# Shaping a minibinder for retinol binding protein 7

The target, retinol binding protein 7: LPALLGCSLLLSSDNFEGYVLALGIDFATRKIANLLKPQKVIEQNGDSFTIHTSGSLKNYLVKFTVGEEFDEDNKGLDNRKCRSLVTWDNDSLTCVQKGEKKNRGWTHWIEGDQLHLVLTTCGQVCKQTFQRA

The starting binder, 75 residues long: NRREELIRRLKRERQFYRNRVFEGYAHYKELEAKAEAKGGSDDDEEELDELLERIKQLVRRLEETMAALREAEAQ

Modelled complex:
Amino acid sequence: LPALLGCSLLLSSDNFEGYVLALGIDFATRKIANLLKPQKVIEQNGDSFTIHTSGSLKNYLVKFTVGEEFDEDNKGLDNRKCRSLVTWDNDSLTCVQKGEKKNRGWTHWIEGDQLHLVLTTCGQVCKQTFQRA
Amino acid sequence: NRREELIRRLKRERQFYRNRVFEGYAHYKELEAKAEAKGGSDDDEEELDELLERIKQLVRRLEETMAALREAEAQ
Repeated sequence: LPALLGCSLLLSSDNFEGYVLALGIDFATRKIANLLKPQKVIEQNGDSFTIHTSGSLKNYLVKFTVGEEFDEDNKGLDNRKCRSLVTWDNDSLTCVQKGEKKNRGWTHWIEGDQLHLVLTTCGQVCKQTFQRA
Repeated sequence: NRREELIRRLKRERQFYRNRVFEGYAHYKELEAKAEAKGGSDDDEEELDELLERIKQLVRRLEETMAALREAEAQ
């Protein structure tokens, strides 16, 4: 990934409903959250990253260093605690989020001016694309 | 200067609409909880649908404001 990315705005989202339903997010929150278009800001300093997701009902931020396990609390989403690990998979940044939910994780990668995100949990797969702003 | 004043105004407007959307969401949750507690009804569903439509209008205004802000900041 570039050393520092600017703001990326949600361009498309597929099966976000299935993903958040599998996380147990309540109907009202899912209903209103689906109206909103979050943005992502990714900051990188060496192997250390900050990913800020804003513009949803609650904003959230995750900080990590690639290769180093960390505690993730998922505040602003399902508030479940995970023991998470992010690694490089070729040109993709892949996270495994170990905890209550099976096969939970994500992958971010860039193609041209678009940031791609795959979110997984409990057999659900959500694909999102963000356009660099 | 006038561009800076426009940007400040648009940022305040953005925050205003975000606050209104969040207030609508909080209200939607309250109404849904009340409706569930009394077993739901057609009147309850209609009230929720009306609030959802108002929230959608606020979201549209928010999106328009954000687009205007991006344009102003790109100058």

The site centres on a target helix carrying F27, A28, T29, K31, I32 and L35. Loops contribute D26, L36 to P38 and S56 to K58, while strands supply L9, Q39 and S54. The binder meets this surface with two helices.

All structures and outcomes here are computed, so a change in binding is a prediction rather than a measurement. Each variant is built on the running best and compared with it, and swaps always name binder residues.

## Helix 1 and the target helix

Is F22K/K29D a predicted improvement over the starting design? No, it's a large step backward. On binder helix 1, F22 grazes target L57 and K29 rests against target A28. The variant cannot be placed reliably on the target. An aspartate near target D26 may be repelled, and lysine is a poor partner for a leucine, but either swap could be responsible.

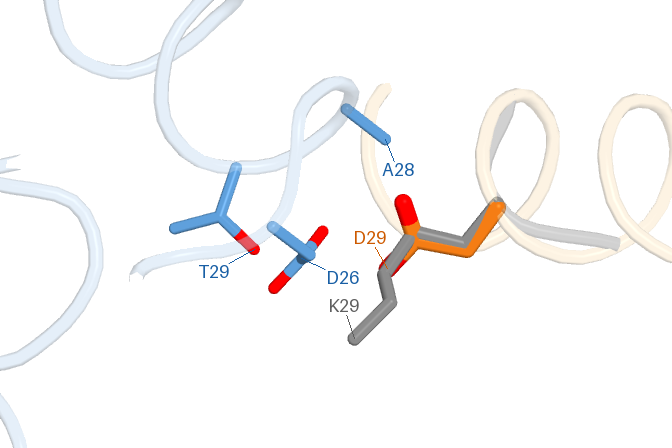
K29D laid onto the earlier pose, with the old side chain in gray, the new one in orange, and target D26, A28 and T29 in blue. The close-ups each come from a single predicted structure, whose polar contacts are dashed; the discussion ignores those that don't recur across predictions.

Good or bad for modelled binding: R18L/K29A? Very bad. Binder R18 lies against target G55 and hydrogen bonds to the backbone of target S56. Leucine's side chain cannot make that bond, and alanine at 29 has less reach toward target A28. No dependable pose emerges, perhaps because helix 1 loses its hold on loop and helix together.

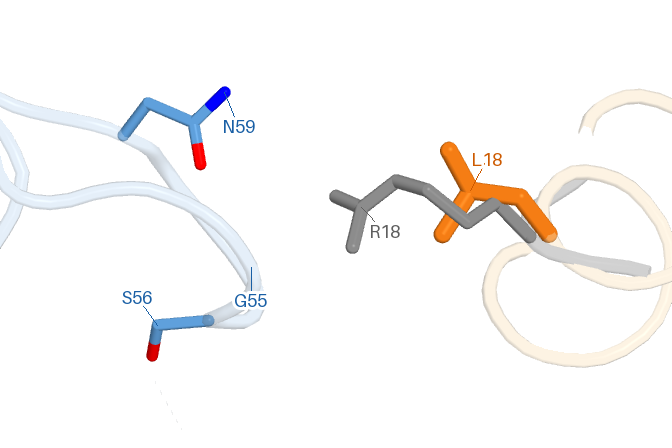
R18L laid onto the earlier pose, beside target G55, S56 and N59.

Say we engineer Y25H/Q57E into the binder: is the prediction a gain, a loss or no real change? No real change. Like tyrosine, histidine at 25 hydrogen bonds to target T29 and nestles among target T29, I32 and L57, so a smaller polar ring seems sufficient. Binder position 57, on helix 2, makes no lasting contact either way. The starting design remains the running best.

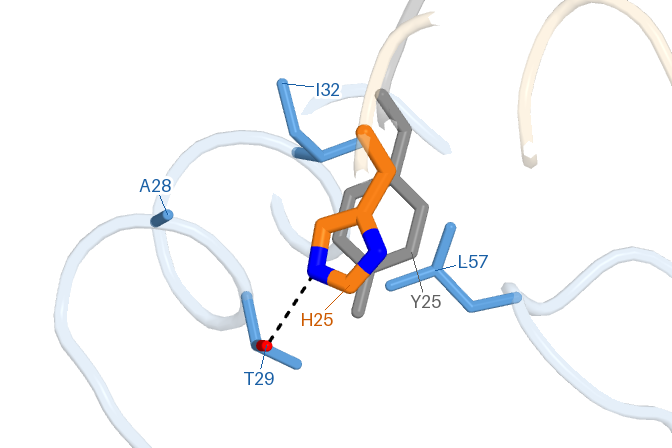
Y25H with target A28, T29, I32 and L57.

Is it true that Y25W/K29Y would impair recognition of the target? True, predicted recognition falls sharply. Binder Y25 bonds to target T29 and binder K29 touches target A28, whereas the variant finds no convincing placement. Larger rings a helical turn apart may crowd the target helix.

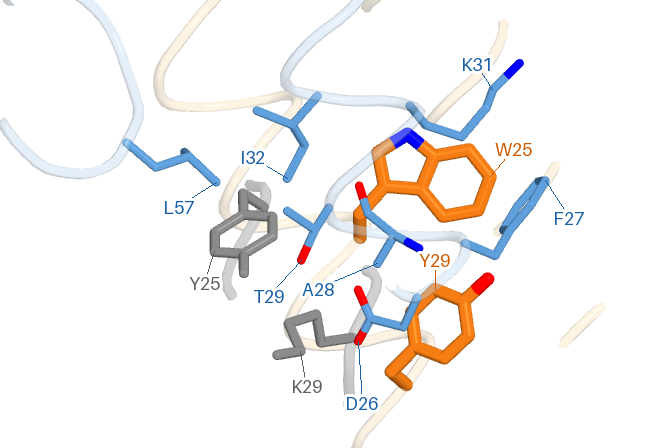
Y25W/K29Y with target D26, F27, A28, T29, K31, I32 and L57.

Does Y25W/K29R improve on the running best? No, it's a long step backward in computed binding. Arginine preserves the positive charge at binder position 29, yet the seating against target A28 and T29 again gives way to an uncertain pose. The shared tryptophan is a plausible cause, though both variants also remove K29.

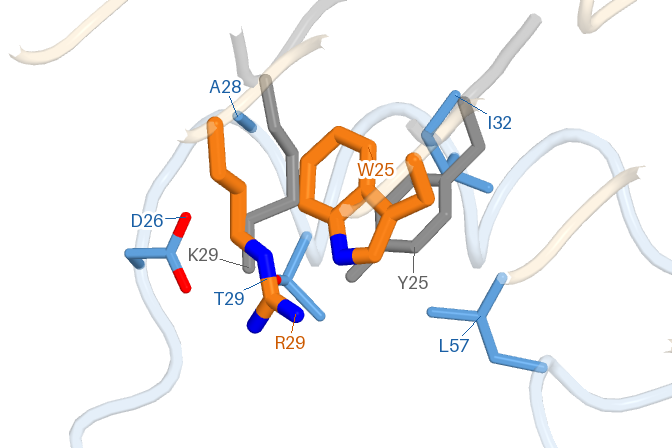
Y25W/K29R with target D26, A28, T29, I32 and L57.

## Helix 2 along target K31 to K37

Is Y25H/E63Y good or bad for predicted binding? Good, and it becomes the running best. Binder H25 keeps the contacts that tyrosine makes. On helix 2, E63 only brushes target L35 and K37, while Y63 lies against target L36, K37 and G55 and hydrogen bonds to the K37 and G55 backbones.

Elsewhere, binder Y28, E32 and M66 reach target K31, F27 and G55 respectively, and binder V59 leaves target L35. Since Y25H/Q57E is neutral, E63Y is the likelier source of the gain.

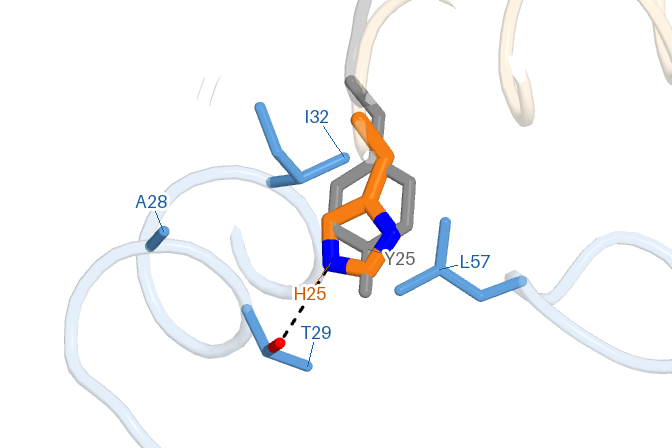
Y25H beside target A28, T29, I32 and L57.

Suppose we introduce Y28N/L52K: gain, loss or no real change? A large predicted loss. Binder Y28 covers target A28 and K31, and binder L52 also leans on that lysine. After the swaps, no pose can be trusted. Asparagine offers less surface than a ring, and the new lysine may repel target K31, but the effects cannot be separated.

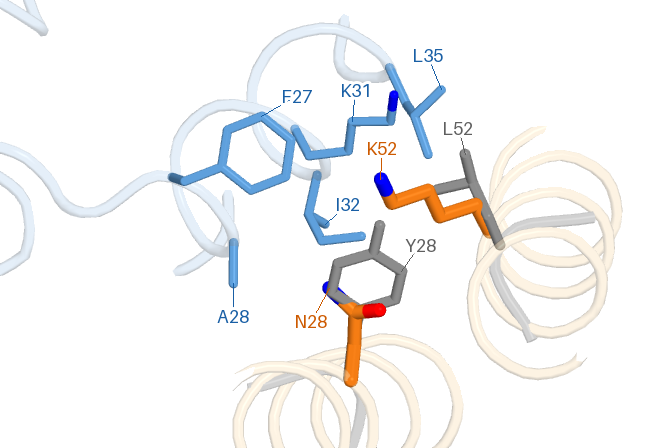
Y28N/L52K laid onto the earlier pose, with target F27, A28, K31, I32 and L35.

Would K56E/Y63E impair recognition of the target? No, modelled recognition improves greatly, and this is the new running best. Binder K56 touches target L35, and E56 keeps that contact while adding a salt bridge to target K31. The restored binder E63 gives up target G55 but holds target L36 and the K37 backbone, and hydrogen bonds to target S56.

The pose shifts too. Binder V21 meets target L57, binder K29 meets target D26, and binder H25 trades packing against target T29 and L57 for A28. Because position 63 simply returns to its starting residue, the charge reversal near target K31 probably drives the gain.

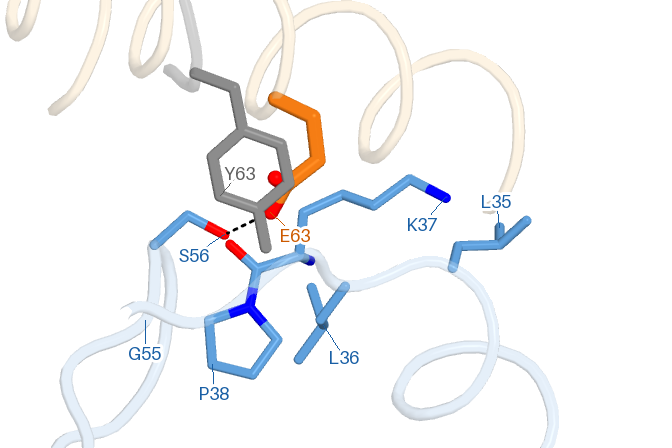
Y63E with target L35, L36, K37, P38, G55 and S56.

## Helix 1 between target D26 and L57

Is V21M/R60D an improvement over the running best? No, it's predicted to be far worse. Binder V21 touches target L57, and the longer methionine also reaches target L36. Binder R60 skims target L35, while D60 has no stable partner. The pose moves, pulling binder H25, K29 and L52 out of their packing with target A28, D26 and F27. New contacts from binder V59 and M66 to target L36 and Q39 apparently do not compensate.

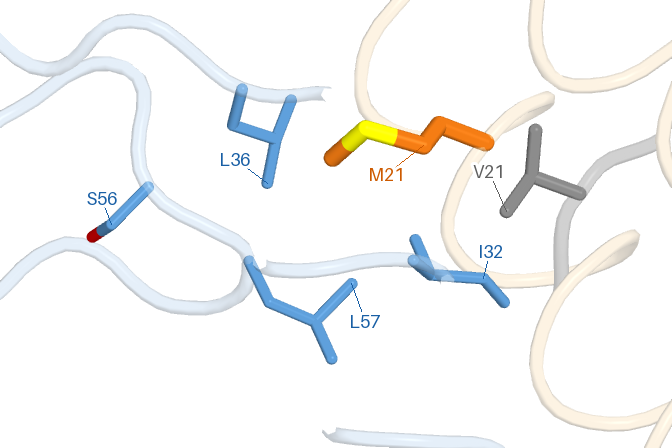
V21M with target I32, L36, S56 and L57.

Good or bad for computed binding: H25Y/K29V? Bad, by a wide margin. Binder H25 hydrogen bonds to target T29, and binder K29 forms a salt bridge with target D26. The variant takes a different pose without either bond, setting Y25 against target F27, A28 and K31, and V29 against target F27. Valine cannot pair with an aspartate, so the binder may lose a link that keeps it aligned.

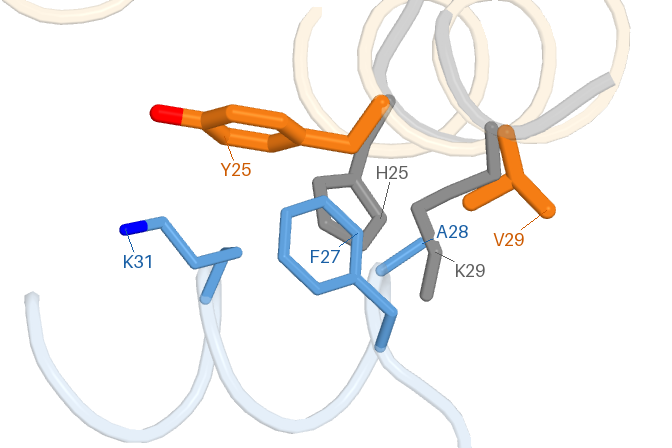
H25Y/K29V with target F27, A28 and K31, the old binder laid onto the new pose.

Say we make R14K/M66N: gain, loss or no real change? A predicted gain, and both swaps are carried forward. Binder R14 has no persistent contact, whereas K14 touches target S56. On helix 2, N66 meets that serine as methionine does, and its small polar amide may suit the loop. Binder R18 adds packing and a backbone hydrogen bond at target L57, and binder R70 bonds to the backbone of target S54. Neither swap can be credited alone.

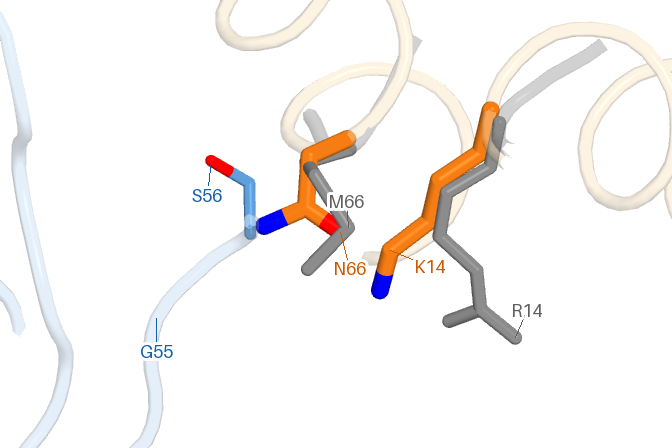
R14K/M66N with target G55 and S56.

Is it true that H25Y/I55T would impair recognition? Not true, predicted recognition stays steady, and the running best is unchanged. Binder Y25 retains the hydrogen bond to target T29 and the contact with A28, although both new residues engage target I32 less. Tyrosine's acceptability here points to K29V as the likelier problem in H25Y/K29V.

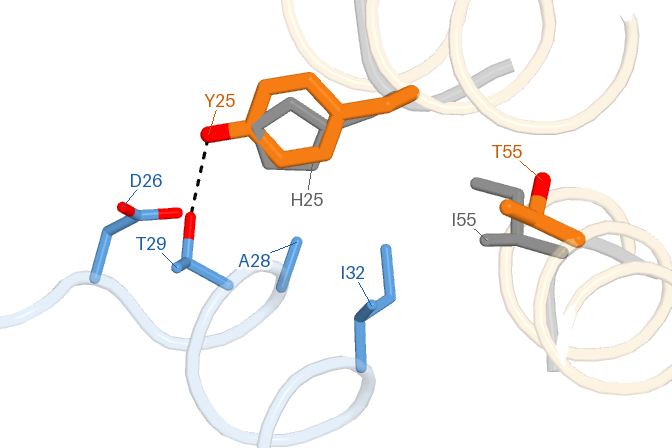
H25Y/I55T with target D26, A28, T29 and I32.

## Helix 2 across the target's helix, loops and strands

Does E63K/R70D improve on the running best? No, modelled binding takes a large step backward. Binder E63 hydrogen bonds to target S56 and the K37 backbone. Binder R70 lies against target L9 and Q39, bonding to Q39 and the backbones of K37 and S54. The variant has no reliable placement. Exchanging an acceptor for a donor, and a long donor for a short acceptor, probably dismantles this network.

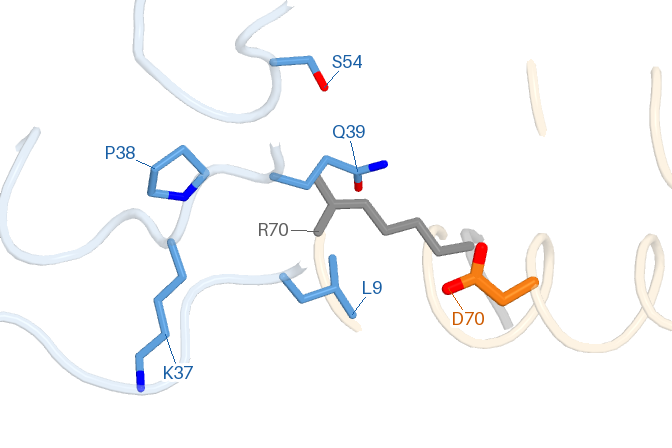
R70D with target L9, K37, P38, Q39 and S54.

Is Q15E/E56M good or bad for predicted binding? Neither, so it is not kept. Binder position 15 stays clear of the target. Binder M56 gives up the salt bridge but lies along target K31 and L35. The bridge therefore seems replaceable, and the earlier gain with K56E may owe more to removing a positive charge near target K31.

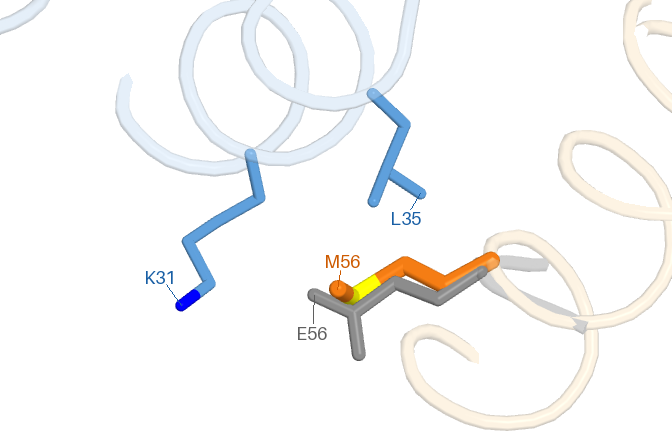
E56M with target K31 and L35.

Suppose we build L62A/E63M: gain, loss or no real change? A heavy loss in expected binding. Binder L62 fits against target S56 and L57, which alanine scarcely reaches. Binder M63 touches target L35, L36 and K37 but lacks glutamate's hydrogen bonds. Binder R18 also loses its bond to the target S56 backbone, and binder R70 leaves target L9. Either swap, or both, may loosen the grip on the loops.

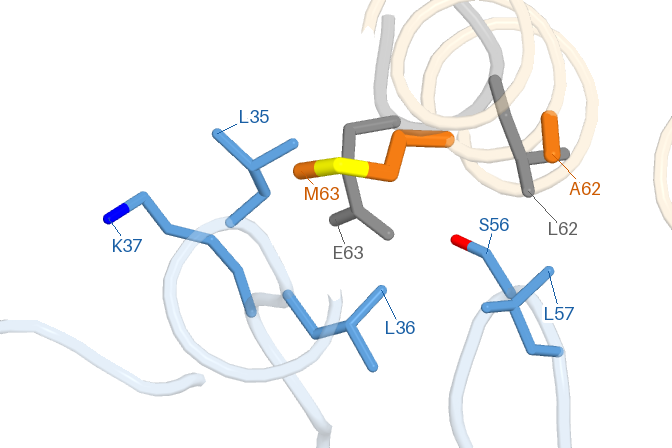
L62A/E63M with target L35, L36, K37, S56 and L57.

Would L58N/N66M impair recognition of the target? No, computed recognition holds about level, and the running best stands. Binder position 58 has no regular target contact before or after. M66 touches target S56 as asparagine does, though binder R70 loses its bond to the target S54 backbone. Neither that bond nor asparagine at 66 appears essential.

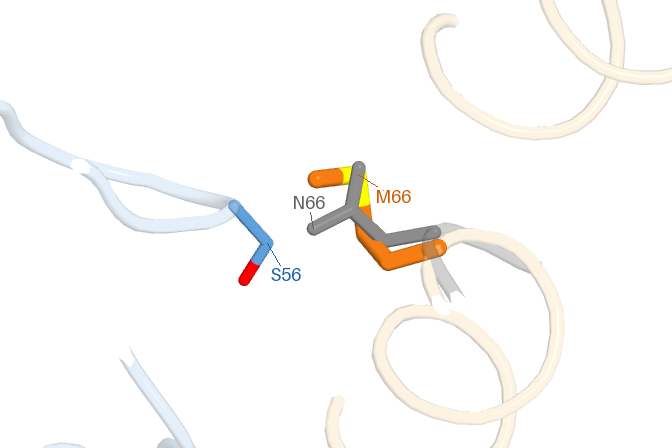
N66M with target S56.

## The whole interface

The best design overall carries R14K/Y25H/K56E/M66N. It is predicted to bind far better than the starting design, with a confidently modelled interface.

Its sequence: NRREELIRRLKREKQFYRNRVFEGHAHYKELEAKAEAKGGSDDDEEELDELLERIEQLVRRLEETNAALREAEAQ

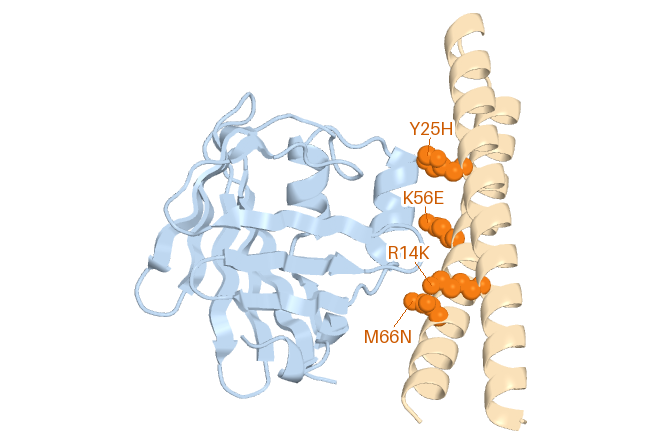
The final complex, with the target in pale blue, the binder in pale orange and side chains that differ from the start as orange spheres.

Because the swaps come in pairs, the preferences of single positions are inferences. Along the target helix, the predictions favor histidine or tyrosine at binder position 25 to bond with target T29, and lysine at 29 to pair with target D26. Binder Y28, L52, I55 and V59 supply aromatic and aliphatic cover. At binder position 56, beside target K31, glutamate and methionine serve about equally.

At the loops and strands, the predictions favor keeping hydrophobic binder V21, F22 and L62 around target L57. Binder R18, E63 and R70 provide long polar side chains that reach the target's backbone. Binder K14 and either asparagine or methionine at 66 flank target S56.

The predictions argue against positive charge facing target K31, tryptophan at binder position 25, replacing binder K29, shrinking binder Y28 or L62, and stripping hydrogen bonds from the loops. Extra bulk, such as methionine at binder position 21, also calls for caution, since new contacts can come with a shift that unseats existing ones.